Scientist: The chemical problem here is a mixed surface. The site on this target, a 2'-5' RNA ligase from an Afipia species, sets greasy and aromatic patches beside basic side chains, an acidic spot and loops with exposed backbone. A binder has to satisfy all of them at once.
The target sequence: MAVFMRNSPLQLPLAFEHPLADDFVFFALLPPRESCPAIIELAKRCRADLGLRGAVFAPDRFHVSLHGFGPYSGLPGDVVAMARTAAASISAPVFDVVFDRAVSFWTKRPRRPFVLRAGGDVVALSAFHRTLGLALTRSGLSRVNSHFTPHMTLLYDRVLVPEHEIETMRWTVREFVLIHSLQGQTRYIELGRWPLQDC
The starting binder, a nanobody numbered straight along its chain: QVQLQESGGGLVQPGGSLRLSCAASGSIFENYTMGWYRQTPGNQRELVATIDHIGYIRYADSLKGRFTISRENAENTVYLQMNSLKPEDTAIYYCKYAGVDLDGQIETYWGQGTQVTVSS

Predicted complex (target, then binder):
């Protein structure tokens, strides 16, 4: 049984090896569909200018990660329920994501994330991350506020690129999502979506 | 890289107890889960118990009440207390560490395995 497969039809990649494939659940901000062409064009320009060879993410992979849970062997319904309860309790204003820097994050993997990040103004984004963390704690998910390094990955590459300025990428965050990711698959499954408030 | 050091296995009589431990070192992830799986010859590894970074615990249904997983009198160390052991618990017990990187990709590490033998 594969990724969509807790209650899904069988998948042929030896369906019964799924006890070793883990599930991750995380909250994220997704760029609006209207912003994705500009994000792709920026990524292609950076790739060409910096001599990078990694493939630019497909539009449906662009995201800014917030809080995550797992990984788990099998998606736990009670964790998902508590996460949904926390998300539903949030009343927070819309805000902008503003990315004006790009950098490679070092990891032990040989192909490292090349990401967008903010050089300055992350106050609203950090405040939302904290609001969500507090709501998660109240819903029964025992956690302390974790590190938050807001970023959006464009591609992976072996070349490490030092932080530098880019043409500003901006969009208004009007909603946030809960995503299910299965190890070994690139497609995300949406578990919930909640609006922010215009006022 | 995460390295896992397992200990605590051995030979025990039915009804006895053992305590397994697994210590993780190296580049520890902020989001991770540790636990044990066990394997008998010719079979797939099966879940025994896991505990994640926020303390969420899962057990295999057949093992509830006899096995207890706990984390942490020493950081990044998990323990499996196995009580009322039966011959069918004889297996190699593997520690598993699964961490999530900044992009949501899961990295899985396995210990070398610890033999537990329950003989009459």
């Amino acid at each position: 049984m594969a990724v969509f497969m807790r209650n899904s039809p069988l998948q042929l990649p030896l369906a019964f090896e799924h006890p070793l494939a883990d599930d991750f659940v995380f909250f994220a901000l997704l760029p609006p569909r209207e912003s994705c062409p500009a994000i792709i064009e920026l990524a292609k320009r950076c790739r060409a200018d910096l001599g990078l060879r990694g493939a630019v993410f497909a539009p449906d992979r662009f995201h800014v990660s917030l809080h995550g849970f797992g990984p788990y062997s099998g998606l736990p319904g009670d964790v998902v329920a508590m996460a949904r309860t926390a998300a539903a309790s949030i009343s927070a204003p819309v805000f902008d994501v503003v990315f004006d820097r790009a950098v490679s994050f070092w990891t032990k993997r040989p192909r490292r994330p090349f990401v967008l990040r903010a050089g300055g103004d992350v106050v609203a984004l950090s405040a939302f991350h904290r609001t969500l963390g507090l709501a998660l704690t109240r819903s029964g998910l025992s956690r302390v506020n974790s590190h938050f390094t807001p970023h959006m990955t464009l591609l992976y590459d072996r070349v490490l690129v030092p932080e530098h300025e880019i043409e500003t990428m901006r969009w208004t965050v009007r909603e946030f999502v809960l995503i299910h990711s299965l190890q070994g698959q690139t497609r995300y499954i949406e578990l919930g979506r909640w609006p922010l408030q215009d006022c | 890289q995460v390295q896992l050091q397992e200990s605590g296995g051995g030979l025990v009589q039915p009804g006895g107890s053992l305590r397994l431990s697994c210590a993780a070192s190296g580049s520890i992830f902020e989001n991770y889960t540790m636990g044990w799986y066990r394997q008998t010859p010719g079979n797939q590894r099966e879940l025994v118990a896991t505990i994640d970074h926020i303390g969420y615990i899962r057990y295999a249904d057949s093992l509830k009440g006899r096995f207890t997983i706990s984390r942490e009198n020493a950081e990044n160390t998990v323990y499996l207390q196995m009580n009322s052991l039966k011959p069918e618990d004889t297996a190699i017990y593997y520690c598993k560490y699964a961490g999530v990187d900044l992009d949501g990709q899961i990295e899985t590490y396995w210990g070398q395995g610890t033999q537990v033998t329950v003989s009459s």

Colleague: One caution covers everything below. Structures and outcomes alike are computed: a model's judgement of the predicted interface decides each label, and no assay is involved.

Scientist: Start in CDR2. How would you describe the impact of D52→S on binding?

Colleague: Negligible, most likely, so the starting design remains the best design so far. The binder's D52 hydrogen-bonds to target Y72 and rests against it. S52 keeps the packing but loses the hydrogen bond. Presumably the contact with the ring matters more here than the acid.

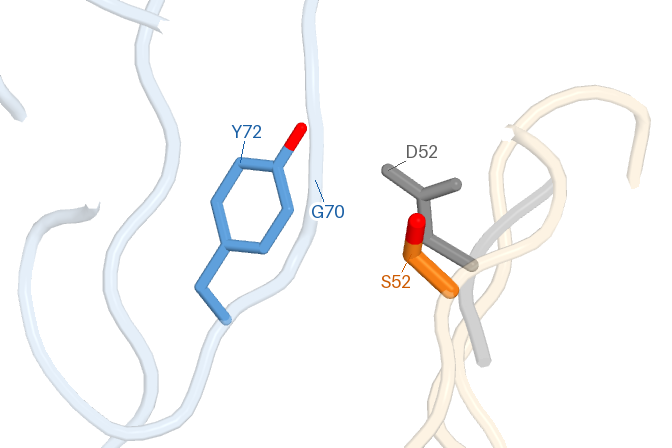
Close-up of D52→S with target residues G70 and Y72; the old side chain is gray, the new one orange and the target blue. Dashes in these pictures mark polar contacts in a single prediction; the discussion ignores those that don't recur across predictions.

Scientist: Now two substitutions in CDR3, D103→Y + Q105→W. Does this variant bind the target more tightly than the best design so far?

Colleague: No, less tightly, by prediction, and it is dropped. D103 hydrogen-bonds to target T153 and Y156. Y103 gives that up and packs on F105, T107 and P113 instead, while W105 gains packing on R109 and a hydrogen bond to Y156. The lost polar contacts may outweigh the added aromatic surface, but the pair can't be separated.

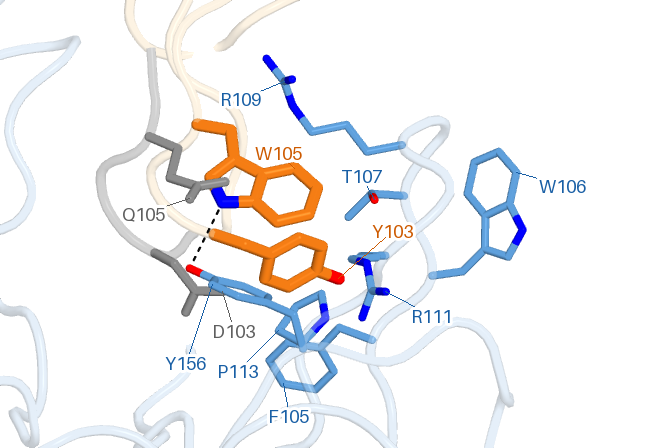
Close-up of D103→Y + Q105→W, with target residues F105, R109, P113 and Y156 among those drawn.

Scientist: Does D101→L, also in CDR3, weaken or strengthen the binder's grip on the target?

Colleague: Weakens it, the model expects, so the starting design still leads. D101 forms a salt bridge with target R109, and L101 hardly reaches that residue. An uncharged side chain can't pair with arginine, which is a likely part of the cost. It may not be all of it, because the D52→S variant also loses this salt bridge and holds level.

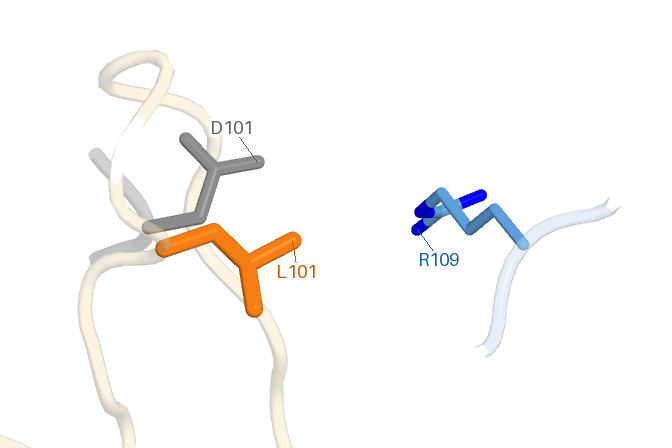
Close-up of D101→L with target residue R109.

Scientist: Back to CDR2, with two aromatics: D52→F + R58→Y. Is predicted binding increased, decreased or unchanged?

Colleague: Decreased, and by a large margin, so the variant is set aside. F52 still packs on target Y72, without D52's hydrogen bond. R58 hydrogen-bonds to the backbone of target S73 and G74, whereas Y58 only grazes S73. Losing that polar hold on the loop is a plausible reason, though the two substitutions came together.

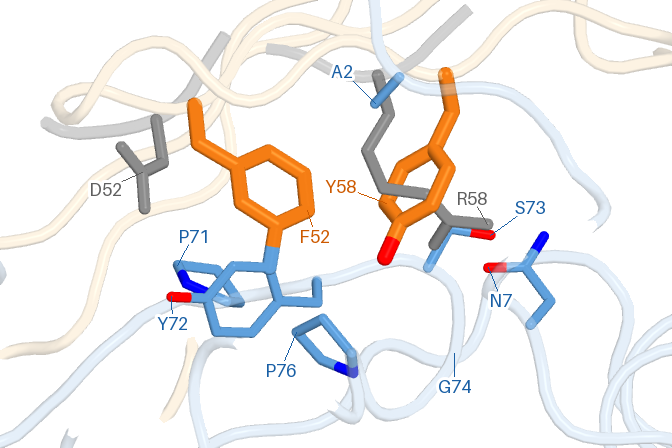
Close-up of D52→F + R58→Y, with target residues Y72, S73, G74 and P76 among those drawn.

Scientist: What about a shorter polar residue at 58 and tyrosine again at 103: R58→N + D103→Y? How would you describe the impact?

Colleague: Negative, most likely, and the starting design stays in front. N58 loses the hydrogen bonds to the backbone of S73 and G74, probably because it is shorter than arginine. Y103 again trades hydrogen bonds to T153 and Y156 for packing, now on F105, T107, P113 and H151. Either change could be responsible.

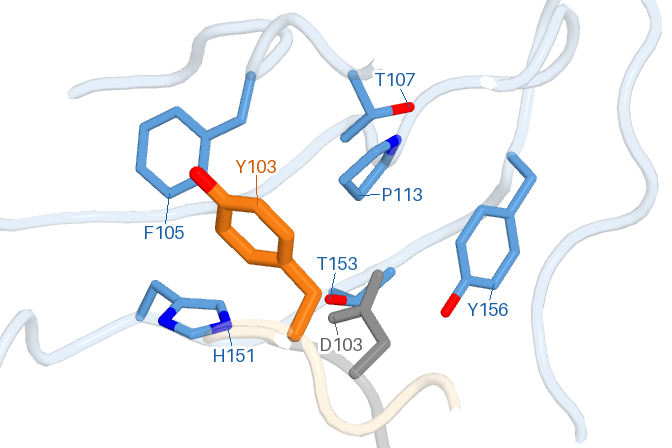
Close-up of D103→Y, with target residues F105, P113, T153 and Y156 among those drawn.

Scientist: Next, N31→L in CDR1 with E107→D in CDR3. Does this variant bind more tightly than the best design so far?

Colleague: Yes, more tightly, by prediction, and it becomes the best design so far. N31 only skims target G68 and G70, while L31 packs on F24. D107 keeps E107's salt bridge with target R109 but not its packing. A greasy side chain suits an aromatic neighbor, so L31 is a reasonable source of the gain, though no variant isolates it.

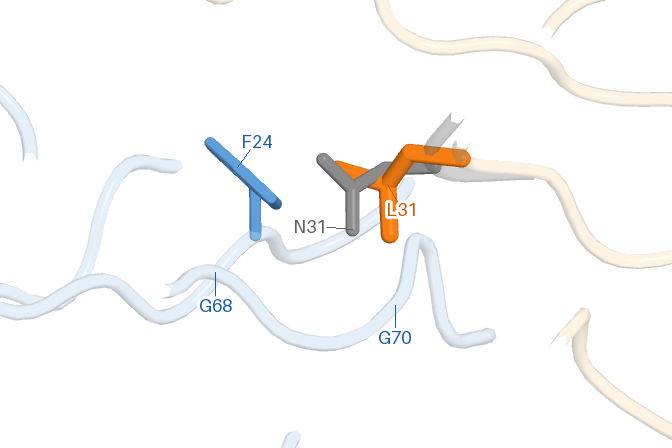
Close-up of N31→L with target residues F24, G68 and G70.

Scientist: On that new background, does Y32→N in CDR1 weaken or strengthen the grip?

Colleague: Weakens it, according to the model, so Y32 stays. The contacts at this position don't explain why: Y32 and N32 both touch target G70 and P71 only lightly. Next door, L31 loses its packing on F24, which may be part of the story.

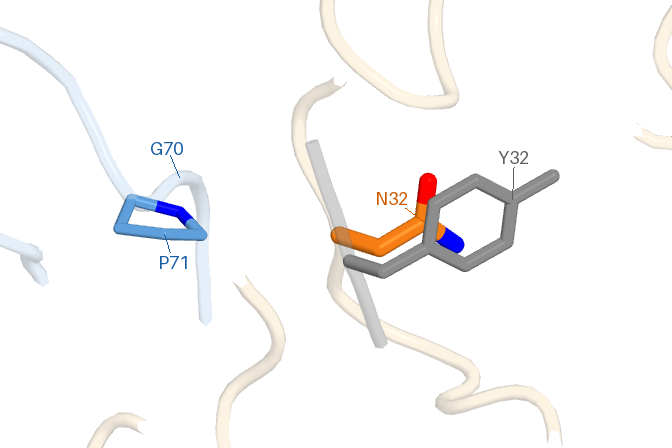
Close-up of Y32→N with target residues G70 and P71.

Scientist: Then R58→K + D103→S, two milder swaps. Increased, decreased or unchanged?

Colleague: Decreased, in the prediction, and neither is kept. K58 holds the backbone of target S73 but no longer that of G74. D103 now hydrogen-bonds to H151, T153 and Y156. S103 keeps only a hydrogen bond from its own backbone to Y156, plus packing there and on P113. Serine's smaller, uncharged side chain may simply offer less, but the blame is shared.

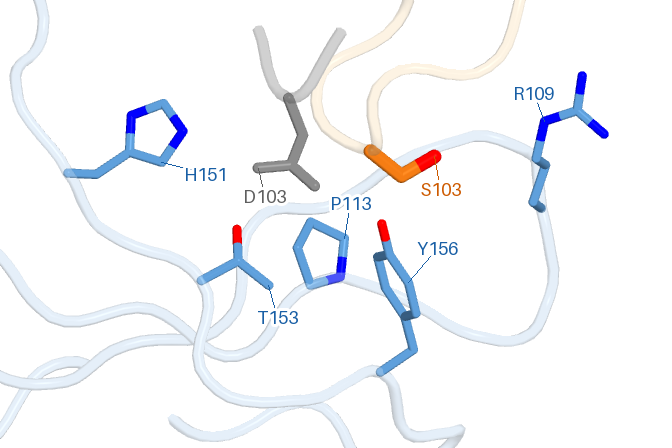
Close-up of D103→S, with target residues P113, H151, T153 and Y156 among those drawn.

Scientist: How would you describe the impact of T33→M in CDR1?

Colleague: Negligible, most likely, so T33 is retained. T33 hydrogen-bonds to the backbone of target P71 and packs on that residue. M33 gives up the hydrogen bond and packs on both P71 and Y72. The extra greasy contact probably offsets the polar loss.

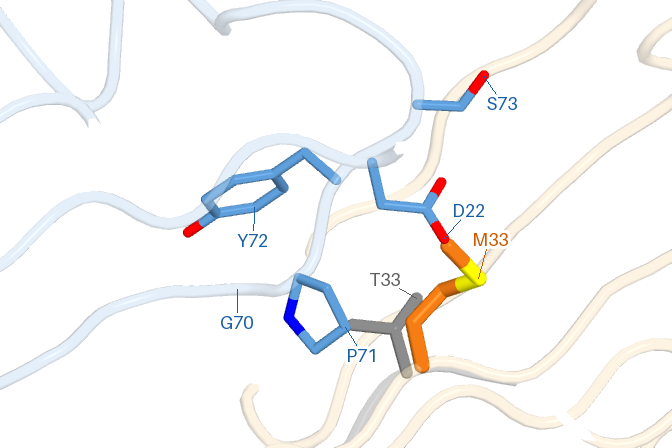
Close-up of T33→M, with target residues P71 and Y72 among those drawn.

Scientist: Two arginines next: Y56→R in CDR2 and K96→R in CDR3. Does the pair bind more tightly than the best design so far?

Colleague: No, less tightly, as modelled, and it is not adopted. Y56 packs on target Y72, D78 and V79 and hydrogen-bonds to D78. R56 makes a salt bridge with D78 but otherwise packs only on P76. R96 keeps K96's salt bridge with target D22. The lost aromatic packing at 56 is the likelier cause, though that is not isolated.

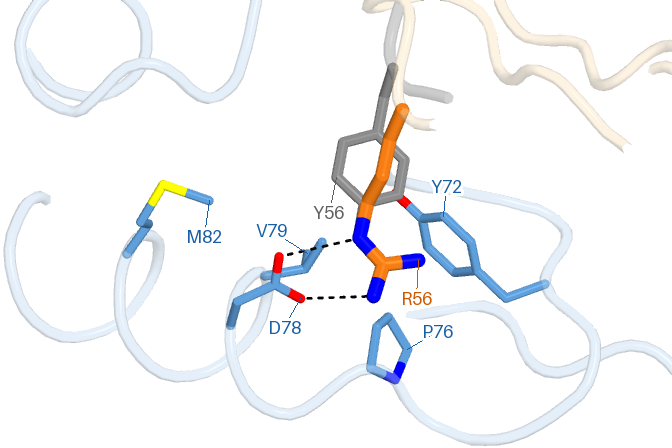
Close-up of Y56→R, with target residues Y72, P76, D78 and V79 among those drawn.

Scientist: And A98→D + D107→G, both in CDR3? Weaker or stronger?

Colleague: Much weaker, the model predicts, so both are rejected. A98 packs on target P71, while D98 sits against A21. G107 has no side chain to pair with R109, so that salt bridge goes. The whole pose shifts and K96 loses its salt bridge with D22, so no single contact can carry the explanation.

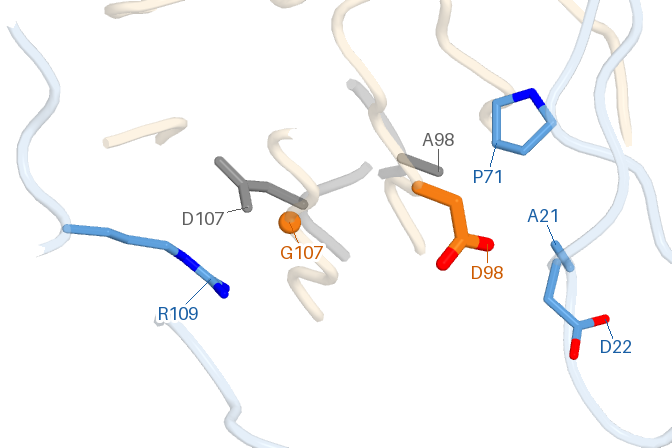
Close-up of A98→D + D107→G with target residues A21, D22, P71 and R109.

Scientist: Try D52→N + K96→E, which removes one charge and reverses another. Increased, decreased or unchanged?

Colleague: Decreased, by a large predicted margin, and the best design so far is untouched. N52 keeps the hydrogen bond to target Y72 but not the packing. K96's salt bridge with target D22 disappears, and E96 only brushes A21. Putting an acid where a base had faced an acid is probably harmful, though N52 changes at the same time.

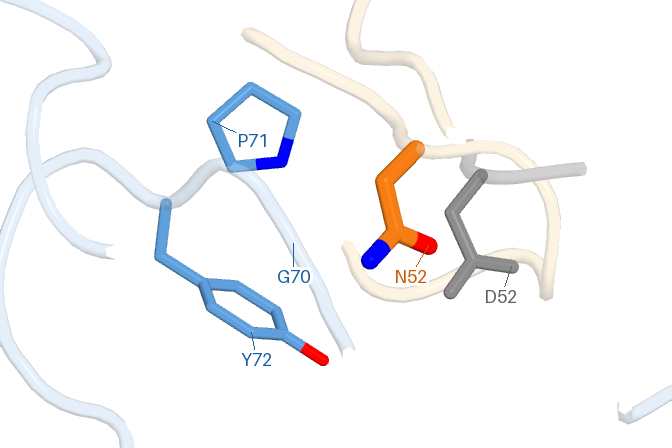
Close-up of D52→N with target residues G70, P71 and Y72.

Scientist: How would you describe the impact of H53→D in CDR2?

Colleague: Positive, most likely, and it is carried forward as the best design so far. H53 makes only slight contact with target G68 and G70. D53 forms a salt bridge with target R143. This substitution stands alone, so the new pairing of opposite charges is a fair inference for the gain.

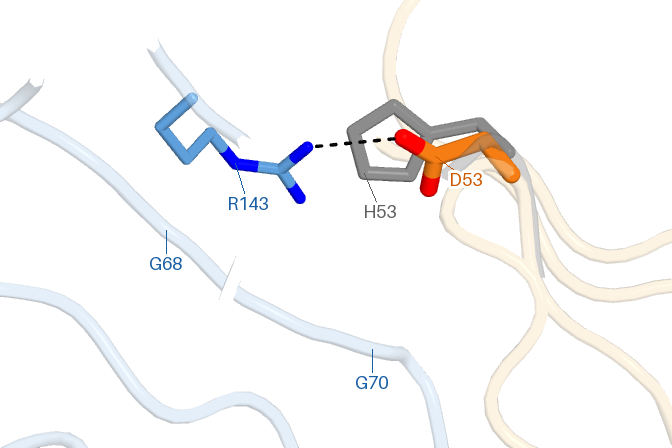
Close-up of H53→D with target residues G68, G70 and R143.

Scientist: Now four at once: I28→F + Y32→N in CDR1, D52→T + R58→Q in CDR2. Does the variant bind more tightly?

Colleague: Yes, more tightly, by prediction, and all four join the best design so far. Q58 keeps R58's hydrogen bonds to the backbone of S73 and G74 and adds packing on Y72, perhaps the clearest benefit. T52 packs on Y72 without D52's hydrogen bond. F28, like I28, has no steady contact, and N32 touches G70 and P71 as lightly as Y32. The credit can't be divided.

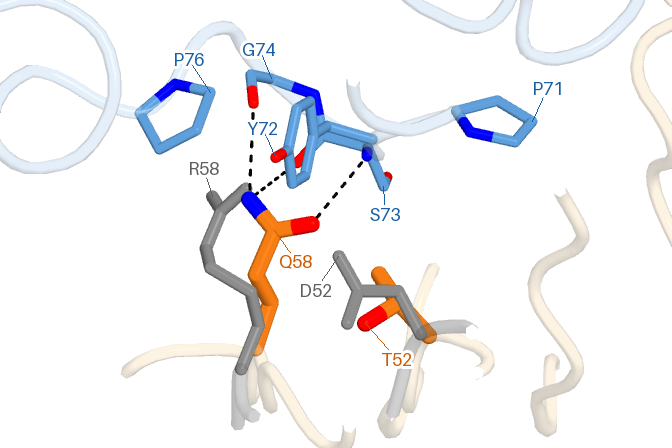
Close-up of R58→Q + D52→T, with target residues Y72, S73 and G74 among those drawn.

Scientist: Does I106→G in CDR3 weaken or strengthen the grip?

Colleague: Weakens it, in the model, so I106 stays. I106 packs on target D22, P71 and Q183, and its backbone hydrogen-bonds to R109 and Q183. G106 barely meets Q183, and the pose shifts. Removing the bulky greasy side chain likely leaves this spot poorly filled.

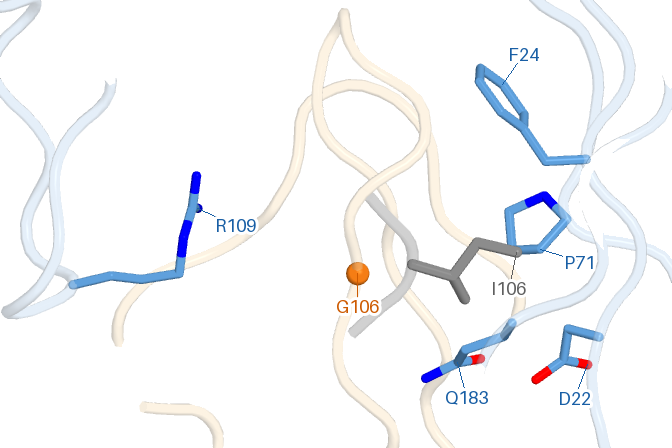
Close-up of I106→G, with target residues D22, P71 and Q183 among those drawn.

Scientist: And T33→Y + I54→D + V100→L + I106→T, spread over all three loops?

Colleague: Decreased, with a large predicted loss, so none is kept. The direct contacts don't explain it. Y33 gains contacts with target D22, Y72 and S73, D54 gains hydrogen bonds to S142 and R143, and L100 packs on F24 and P71 as V100 does. T106 loses only a backbone hydrogen bond to Q183. However, the pose shifts, and L31 comes away from F24 and Q58 from Y72.

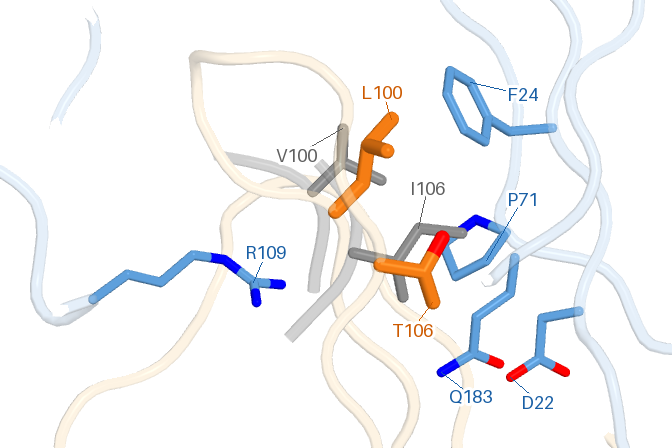
Close-up of I106→T + V100→L, with target residues D22, F24, P71 and Q183 among those drawn.

Scientist: So which design stands at the end?

Colleague: The one carrying N31→L, E107→D, H53→D, I28→F, Y32→N, D52→T and R58→Q, predicted to be far better than the start.
The final sequence: QVQLQESGGGLVQPGGSLRLSCAASGSFFELNTMGWYRQTPGNQRELVATITDIGYIQYADSLKGRFTISRENAENTVYLQMNSLKPEDTAIYYCKYAGVDLDGQIDTYWGQGTQVTVSS

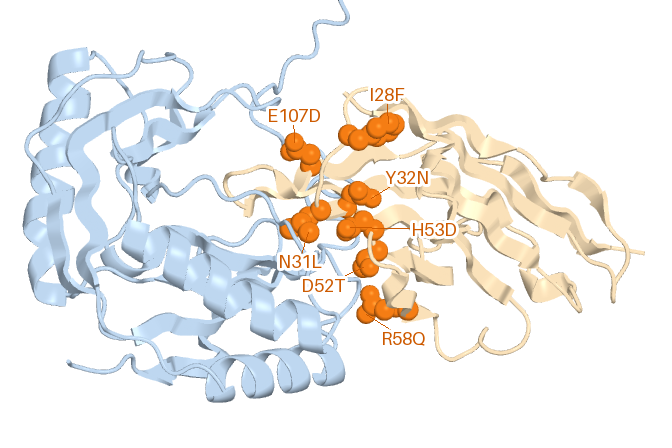
The whole final complex, with the target pale blue, the binder pale orange and the side chains that differ from the start as orange spheres.

Scientist: What does this target want from a binder?

Colleague: The predictions favor charges matched to the target's own. An acid at 53 faces R143, the best-supported gain because it was tried alone. Acids at 101 and 107 suit R109, and a base at 96 suits D22. An acid at 96 or 98 appears only in variants that do much worse, each time with a partner.

They also favor greasy or aromatic side chains where the target is greasy: leucine at 31 against F24, isoleucine at 106, and tyrosine at 56 beside Y72 and V79. Glycine at 106 is costly on its own.

Position 58 seems to need a polar side chain long enough to hold the backbone of both S73 and G74. Arginine and glutamine do so; tyrosine, asparagine and lysine don't, and all three sit in losing pairs. Aspartate at 103 looks worth keeping for its hydrogen bonds, since tyrosine and serine fare worse there, though never tested alone.

Position 52 is more forgiving: serine is neutral and threonine belongs to a winning set, while phenylalanine and asparagine appear only in poor pairs. Position 33 tolerates methionine. Position 32 is a reminder about context, as asparagine hurts alone but sits in the final design.